User: The target is a LysR family transcriptional regulator from Gammaproteobacteria.

Target sequence: TFESAARLGSFKAAAEEMNVTPTAVSHQIRSLEDWLGAPLFERLGRGVRLSEGGERLQHSMHGALLEISRGVEALRPVQHADSL

Starting minibinder sequence: SALRERLRGLVAVTFVLAREIGEDDPRKARLFLAEQFELLEGLAPPALRAEARRRAERFARGSGPLTSDELSRSYRLALRIADPFADELERRSQ

Predicted structure:
């Protein structure tokens, strides 16, 4: 569909600038969307923007990753540098 | 691993979005990426924390269009941070 063409164009352009394959970018994003059960982008002109679900994910996931990082850091110090 | 794939997806979403923002507003795209690398610093192993911080600062100070070199280097750094973080979380969950 038209949405699919704009989406694929945006992924391809980003992949080229990141020096990775469009297939890798597309696969990574689709895998995340499948796990979440919702698309993360919607069309905006000839490109894309975050969907409503994508915006919620961005706010929620960044906050969650920060909290997880604090928890992982608290568990990490015993790798041997401090316990010797 | 499933968690590694999911975090790689989040990194990919971040960079597609940064490029889309940058089509209209390069300064906003740079500030967006600066914010992302501040978050990545918090996830980074000690060896990569200073590099993540420097990247955040460089994006925050810069203006003008994002270049392919900047995007490529930044994307690779983001994966270098995200992959081991995902692996560590998976190890702790077992």
């Amino acid at each position: 569909t038209f949405e699919s063409a704009a989406r694929l164009g945006s992924f391809k352009a980003a992949a080229e600038e990141m020096n990775v394959t469009p297939t890798a970018v597309s696969h990574q994003i689709r895998s995340l969307e499948d796990w979440l059960g919702a698309p993360l982008f919607e069309r905006l002109g000839r490109g894309v923007r975050l969907s409503e679900g994508g915006e919620r994910l961005q706010h929620s996931m960044h906050g969650a990753l920060l909290e997880i990082s604090r928890g992982v850091e608290a568990l990490r110090p015993v790798q041997h540098a401090d316990s010797l | 691993s499933a968690l590694r794939e999911r975090l790689r997806g989040l990194v990919a979403v971040t960079f597609v979005l940064a490029r889309e923002i940058g089509e209209d507003d390069p300064r906003k795209a740079r500030l967006f990426l600066a914010e992302q690398f501040e978050l990545l610093e918090g996830l980074a192993p000690p060896a990569l924390r200073a590099e993540a911080r420097r990247r955040a600062e460089r994006f925050a100070r810069g203006s003008g269009p994002l270049t392919s070199d900047e995007l490529s280097r930044s994307y690779r750094l983001a994966l270098r941070i995200a992959d081991p973080f995902a692996d560590e979380l998976e190890r702790r969950s077992q």

Reply: All structures and binding changes here are computational predictions, unconfirmed by measurement.

User: Binder Arg19, in helix 1, lies against target Ala13 and Ala14 and forms a salt bridge with target Glu17. What's the binding verdict on Arg19Asp?

Reply: Unfavorable: predicted binding is far weaker, so the starting design remains the parent. The mutant has no reliably modelled position on the target. Aspartate probably turns the attraction to target Glu17 into repulsion and is too short to cover the alanines.

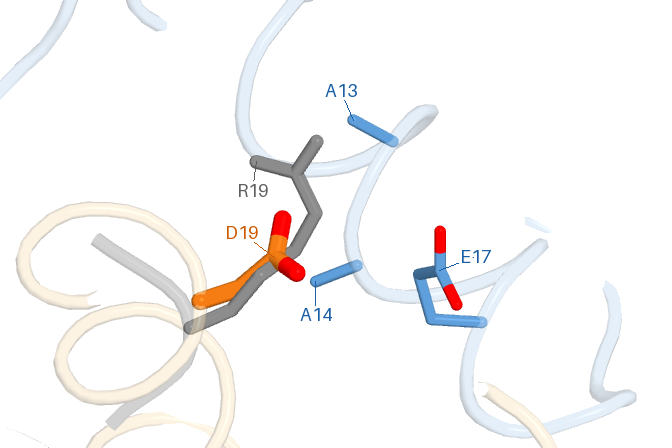
Arg19Asp beside target Ala13, Ala14 and Glu17, with the old side chain gray, the new one orange and target residues blue. These views use one predicted model apiece and draw its polar contacts as dashes; the text goes by what most predictions agree on, which may be fewer bonds.

User: Binder Glu20, in helix 1, hydrogen-bonds to target Ser10 and the Val48 backbone. Binder Phe32, in helix 2, touches target Gln58, while binder Arg92, in helix 4, has no steady contact. True or false: with Glu20Pro+Phe32Trp+Arg92Phe, the binder no longer binds as well as the parent.

Reply: True, it is predicted to bind far less well, and the parent stays. No dependable bound arrangement emerges. Proline cannot make glutamate's hydrogen bonds and may distort the helix, though this mutant cannot separate the three effects.

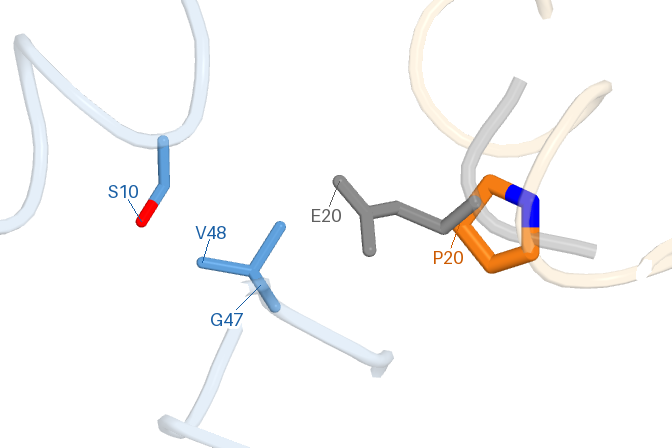
Glu20Pro with target Ser10, Gly47 and Val48.

User: Binder Thr14, in helix 1, has no consistent target contact. Does the Thr14Gln mutant retain less affinity than the parent?

Reply: No, it is predicted to hold more and becomes the parent. Glutamine hydrogen-bonds to target Gln58, probably because its longer side chain spans a gap that threonine cannot. That appears to outweigh hydrogen bonds lost from binder Glu5 to target His27 and from binder Ser72 to the target Met18 backbone.

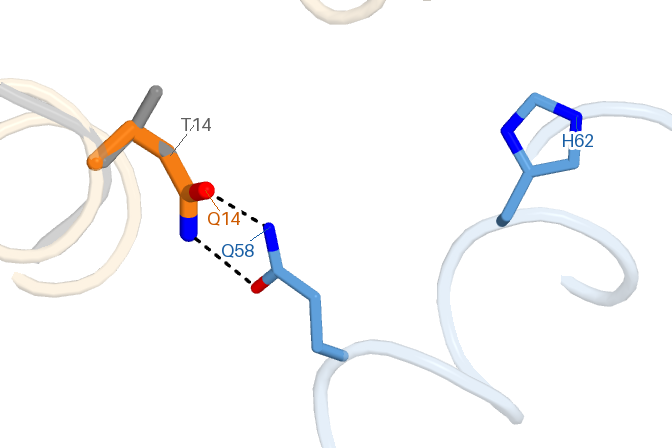
Thr14Gln with target Gln58 and His62.

User: Binder Leu17, in helix 1, rests against target Leu50. Does Leu17Phe weaken or strengthen the association?

Reply: It weakens the modelled association, so leucine stays. Phenylalanine still meets target Leu50 but gains no partner. Its flat, rigid ring may fit this strand surface less comfortably, although the contacts alone don't explain the loss.

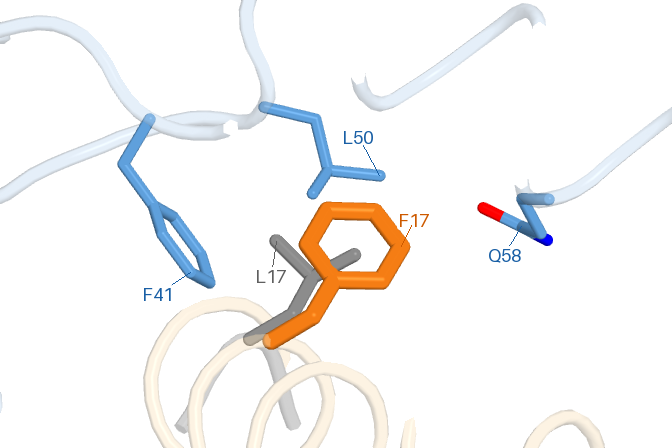
Leu17Phe with target Phe41, Leu50 and Gln58.

User: Binder Gly9, in helix 1, just grazes target Gln28, Ile29 and Leu32. What's the verdict on Gly9Asp?

Reply: Unfavorable: weaker predicted binding, so glycine stays. Aspartate presses against target Gln28 and Leu32, and neighboring contacts shift. Binder Arg6 and Arg8 gain hydrogen bonds, but binder Leu10 loses target Leu57 and binder Ala12 loses target Ile29. A charged side chain in this tight spot probably disturbs hydrophobic packing.

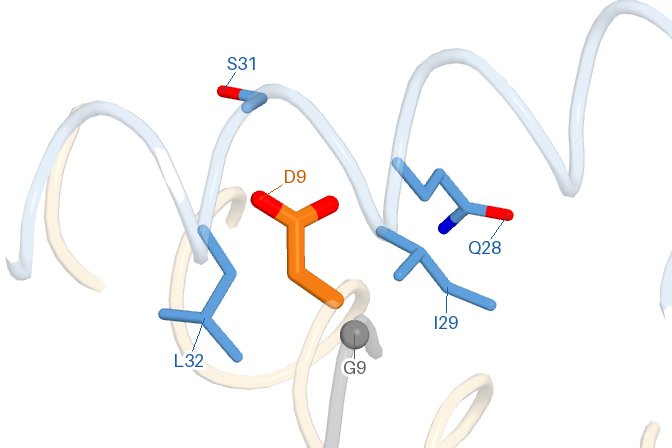
Gly9Asp with target Gln28, Ile29, Ser31 and Leu32.

User: Binder Val16, in helix 1, nestles against target Phe11 and Phe41. True or false: with Val16Trp, the binder no longer binds as well as the parent.

Reply: True, computed binding is far weaker, and valine is kept. The mutant cannot be placed on the target with confidence. Tryptophan is probably too bulky for a hydrophobic recess that suits valine.

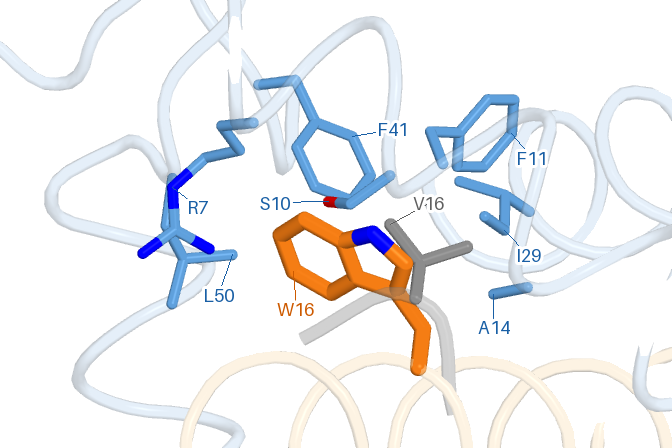
Val16Trp among target residues including Phe11, Ala14, Ile29 and Phe41.

User: Binder Glu20 still hydrogen-bonds to target Ser10 and the Val48 backbone. Does the Glu20Leu mutant retain less affinity than the parent?

Reply: Yes, it is predicted to retain far less and is dropped. There is no trustworthy model of the complex. Leucine's side chain cannot accept hydrogen bonds, which suggests that hydrophobic contact is no replacement for the carboxylate here.

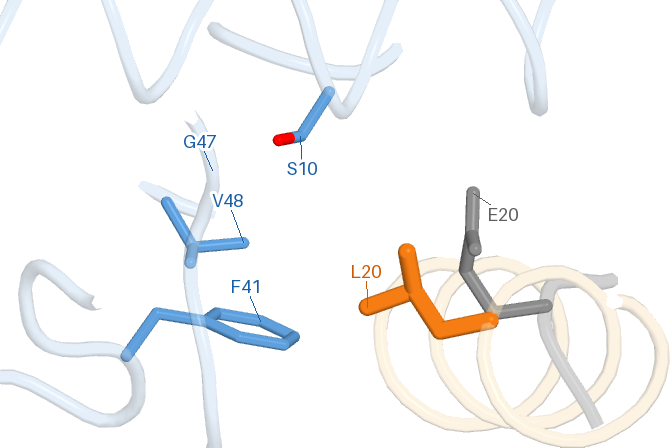
Glu20Leu with target Ser10, Phe41, Gly47 and Val48.

User: Binder Pro45 sits in a loop without a lasting target contact. Does Pro45Gln weaken or strengthen the association?

Reply: It does neither appreciably in the prediction, so the parent is unchanged. Glutamine finds no steady partner either, which probably explains why the exchange matters little.

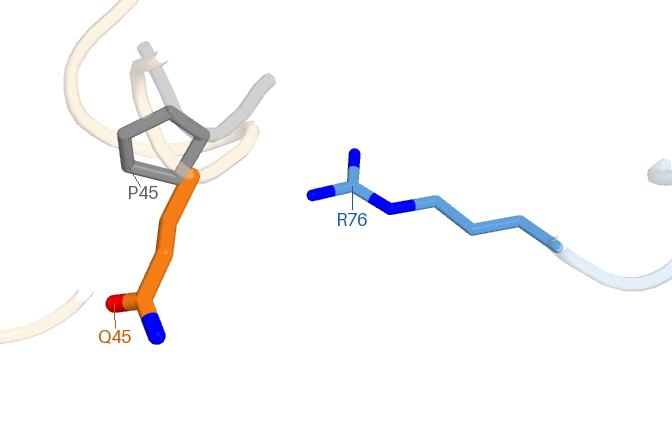
Pro45Gln with target Arg76.

User: Binder Gly42, in helix 2, hydrogen-bonds through its backbone to target Ser69. What's the binding verdict on Gly42Ala?

Reply: Favorable: stronger predicted binding, and it joins Thr14Gln in the parent. Alanine only brushes target Leu66 and Ser69, and the hydrogen bond is no longer seen, so the contacts don't readily explain the gain. Alanine favors helices more than glycine does and may steady helix 2.

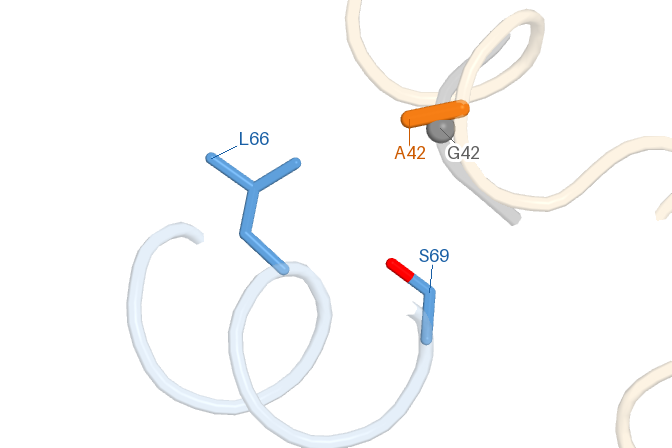
Gly42Ala with target Leu66 and Ser69.

User: In helix 1, binder Arg6, Ala12 and Leu17 touch target Trp35, Ile29 and Leu50, respectively. True or false: with Arg6Tyr+Ala12Met+Leu17Trp, the binder no longer binds as well as the parent.

Reply: False; it is expected to bind about as well, and the parent stays. Each position keeps its partner, while tyrosine adds target Leu32, methionine adds target Met18, Val25 and Gln28, and tryptophan adds target Phe41 and Arg49. However, binder Gln14 loses its hydrogen bond and binder Arg8 leaves target Gln28. Gains and losses may cancel.

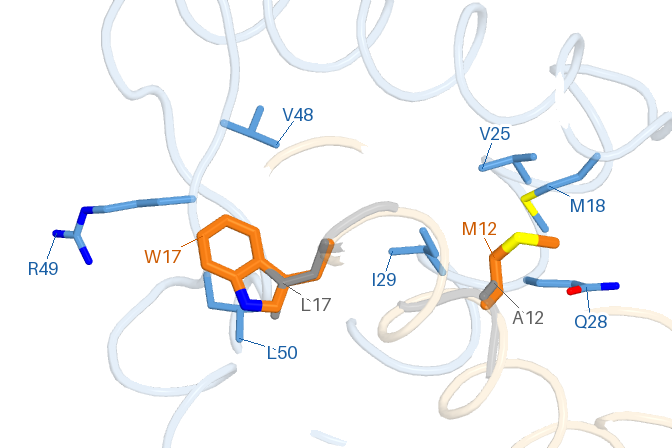
Ala12Met and Leu17Trp with target Met18, Val25, Gln28, Ile29, Val48, Arg49 and Leu50.

User: Binder Leu39, in helix 2, contacts target His62, Leu65 and Leu66. In helix 4, binder Phe85 meets target Ile68 and Ser69, and binder Arg92 now meets target Val72 and Leu75. Does Leu39Phe+Phe85Tyr+Arg92His retain less affinity than the parent?

Reply: Yes, far less by prediction, so none is kept. Phenylalanine preserves leucine's partners. Tyrosine shifts to target Leu65, hydrogen-bonding to its backbone, and histidine shifts to target Arg76. Losing hydrophobic contact along that target helix may be costly, but no single substitution can be blamed.

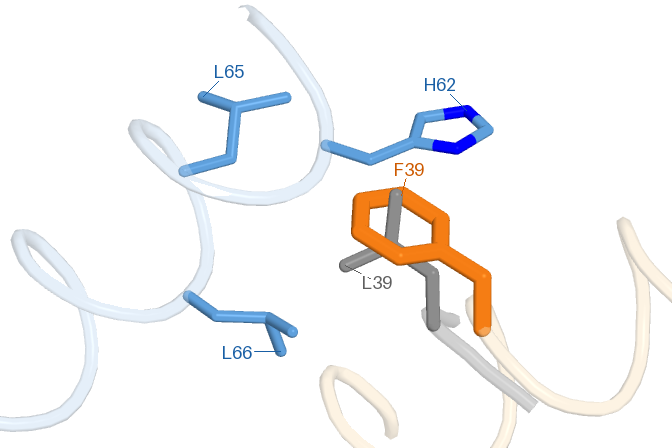
Leu39Phe with target His62, Leu65 and Leu66.

User: Binder Gln14 hydrogen-bonds to target Gln58. Does Gln14Met weaken or strengthen the association?

Reply: It greatly weakens the computed association, so glutamine stays. Methionine makes no stable contact, and binder Phe85 loses target Ser69. Methionine has length and threonine has polarity, but this position seems to need both.

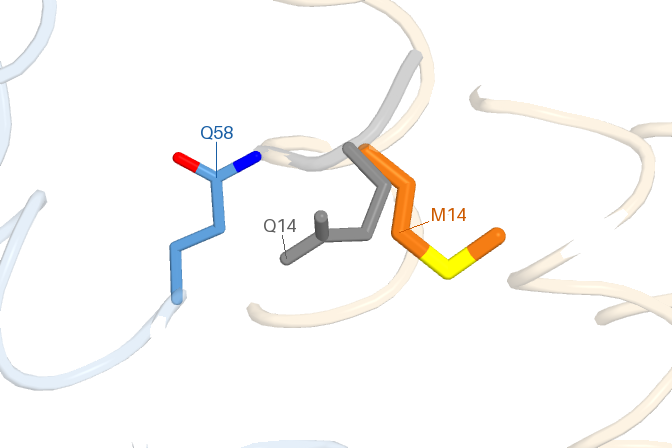
Gln14Met with target Gln58.

User: Binder Phe32 now only skims target Gln58, while binder Leu66, in a loop, and Pro84, in helix 4, have no steady contacts. What's the verdict on Phe32Ala+Leu66Ile+Pro84Ala?

Reply: Favorable: modelled binding is stronger, and all three enter the parent. None of the new residues consistently touches the target, yet binder Gln14, Glu20 and Leu71 gain packing against target Gln58, Ser10 and Met18, respectively. The benefit is probably indirect. Removing a helical proline or a bulky ring could help the binder settle, but their contributions aren't separated.

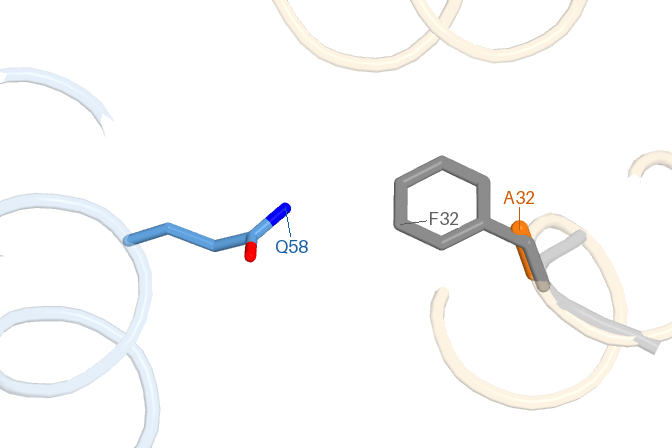
Phe32Ala with target Gln58.

User: Binder Leu10, in helix 1, sits against target Leu32, Leu57 and Met61. True or false: with Leu10Phe, the binder no longer binds as well as the parent.

Reply: False; predicted binding is about the same, and leucine stays. Phenylalanine keeps target Met61 but trades the other partners for target Leu65, which binder Leu7 now touches too. This hydrophobic patch seems to accept either side chain.

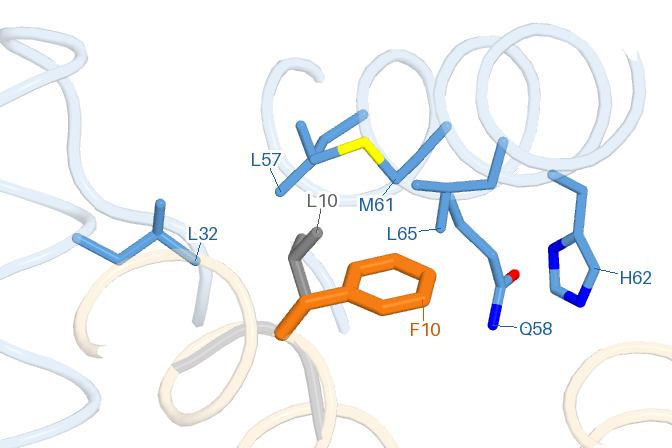
Leu10Phe among target residues including Leu32, Leu57, Met61 and Leu65.

User: In the current parent, binder Gly9 still lightly touches target Gln28, Ile29 and Leu32. Does Gly9Asp retain less affinity in this background?

Reply: Yes, its computed affinity is lower, and it is dropped again. Aspartate meets target Gln28 and Leu32, and binder Arg6 and Arg8 gain hydrogen bonds, but binder Ala12 and Val13 both lose target Ile29. The repeat suggests that glycine permits a close approach worth more than those bonds.

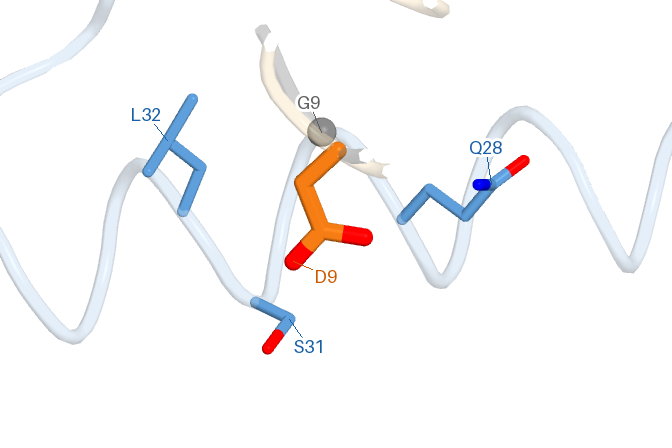
Gly9Asp with target Gln28, Ser31 and Leu32.

User: Binder Glu20 lies against target Ser10, Gly47 and Val48, with its hydrogen bonds intact. Does Glu20Gly weaken or strengthen the association?

Reply: It sharply weakens the predicted association, so glutamate stays. Glycine holds none of those contacts, although binder Val16 picks up target Val48. Together with the leucine mutant, this points to glutamate's hydrogen bonds as an anchor.

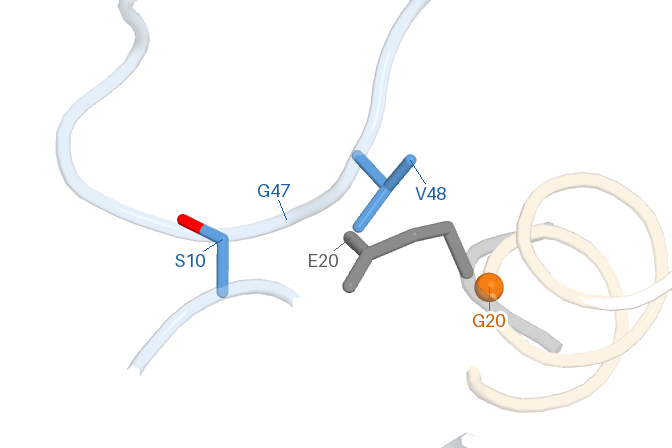
Glu20Gly with target Ser10, Gly47 and Val48.

User: Binder Arg8 and Leu17, in helix 1, contact target Gln28 and Leu50, respectively, and binder Glu88, in helix 4, grazes target Val72 and Arg76. What's the verdict on Arg8Lys+Leu17Tyr+Glu88Asp?

Reply: Unfavorable: far weaker predicted binding, leaving the parent unchanged. Lysine and tyrosine keep the old partners, while aspartate has no steady one. Binder Val16 loses target Ala14, and binder Leu89 loses target Ile68. The ring at binder position 17 may contribute, as with phenylalanine, but tryptophan was tolerated in another combination, so the cause is uncertain.

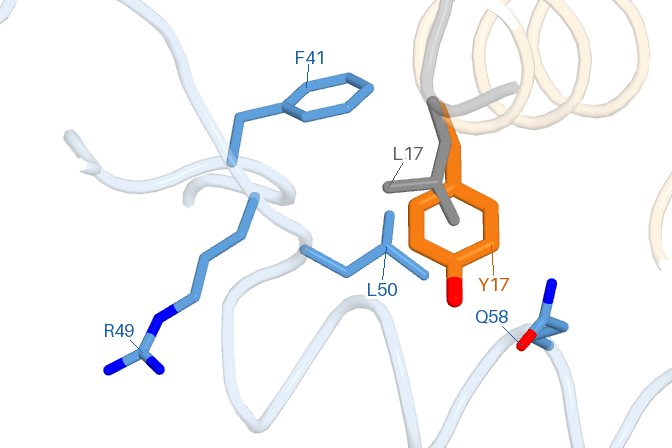
Leu17Tyr with target Phe41, Arg49, Leu50 and Gln58.

User: Which design is best overall?

Reply: The one carrying Thr14Gln+Phe32Ala+Gly42Ala+Leu66Ile+Pro84Ala, which has a confidently modelled interface and is predicted to bind far better than the start.

Its sequence: SALRERLRGLVAVQFVLAREIGEDDPRKARLALAEQFELLEALAPPALRAEARRRAERFARGSGPITSDELSRSYRLALRIADAFADELERRSQ

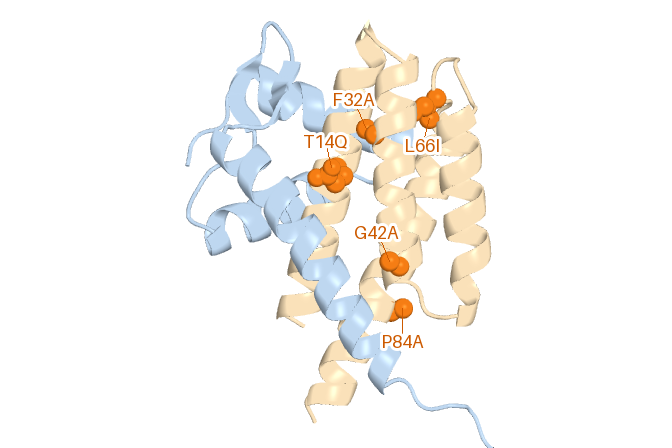
The whole final complex, with the target pale blue, the binder pale orange and side chains that differ from the start as orange spheres.

User: What does this target want from a binder?

Reply: The predictions favor a binder whose helix 1 combines long polar side chains with compact hydrophobic ones. Binder Gln14 reaches target Gln58, binder Arg19 pairs with target Glu17, and binder Glu20 bonds to target Ser10 and the Val48 backbone. Around them, the binder does well with glycine at 9, valine at 16, leucine at 17, and leucine or phenylalanine at 10.

Elsewhere on the binder, they favor alanine at 42 and, as a group, Ala32, Ile66 and Ala84. Binder Leu39, Phe85 and Arg92 cover the target helix from His62 to Leu75, though their individual importance is unresolved.

They disfavor aspartate at binder positions 9 or 19, tryptophan at 16, phenylalanine at 17, and removing the hydrogen-bonding groups at 14 or 20. Extra contacts alone do not ensure stronger predicted binding, especially when they displace existing ones.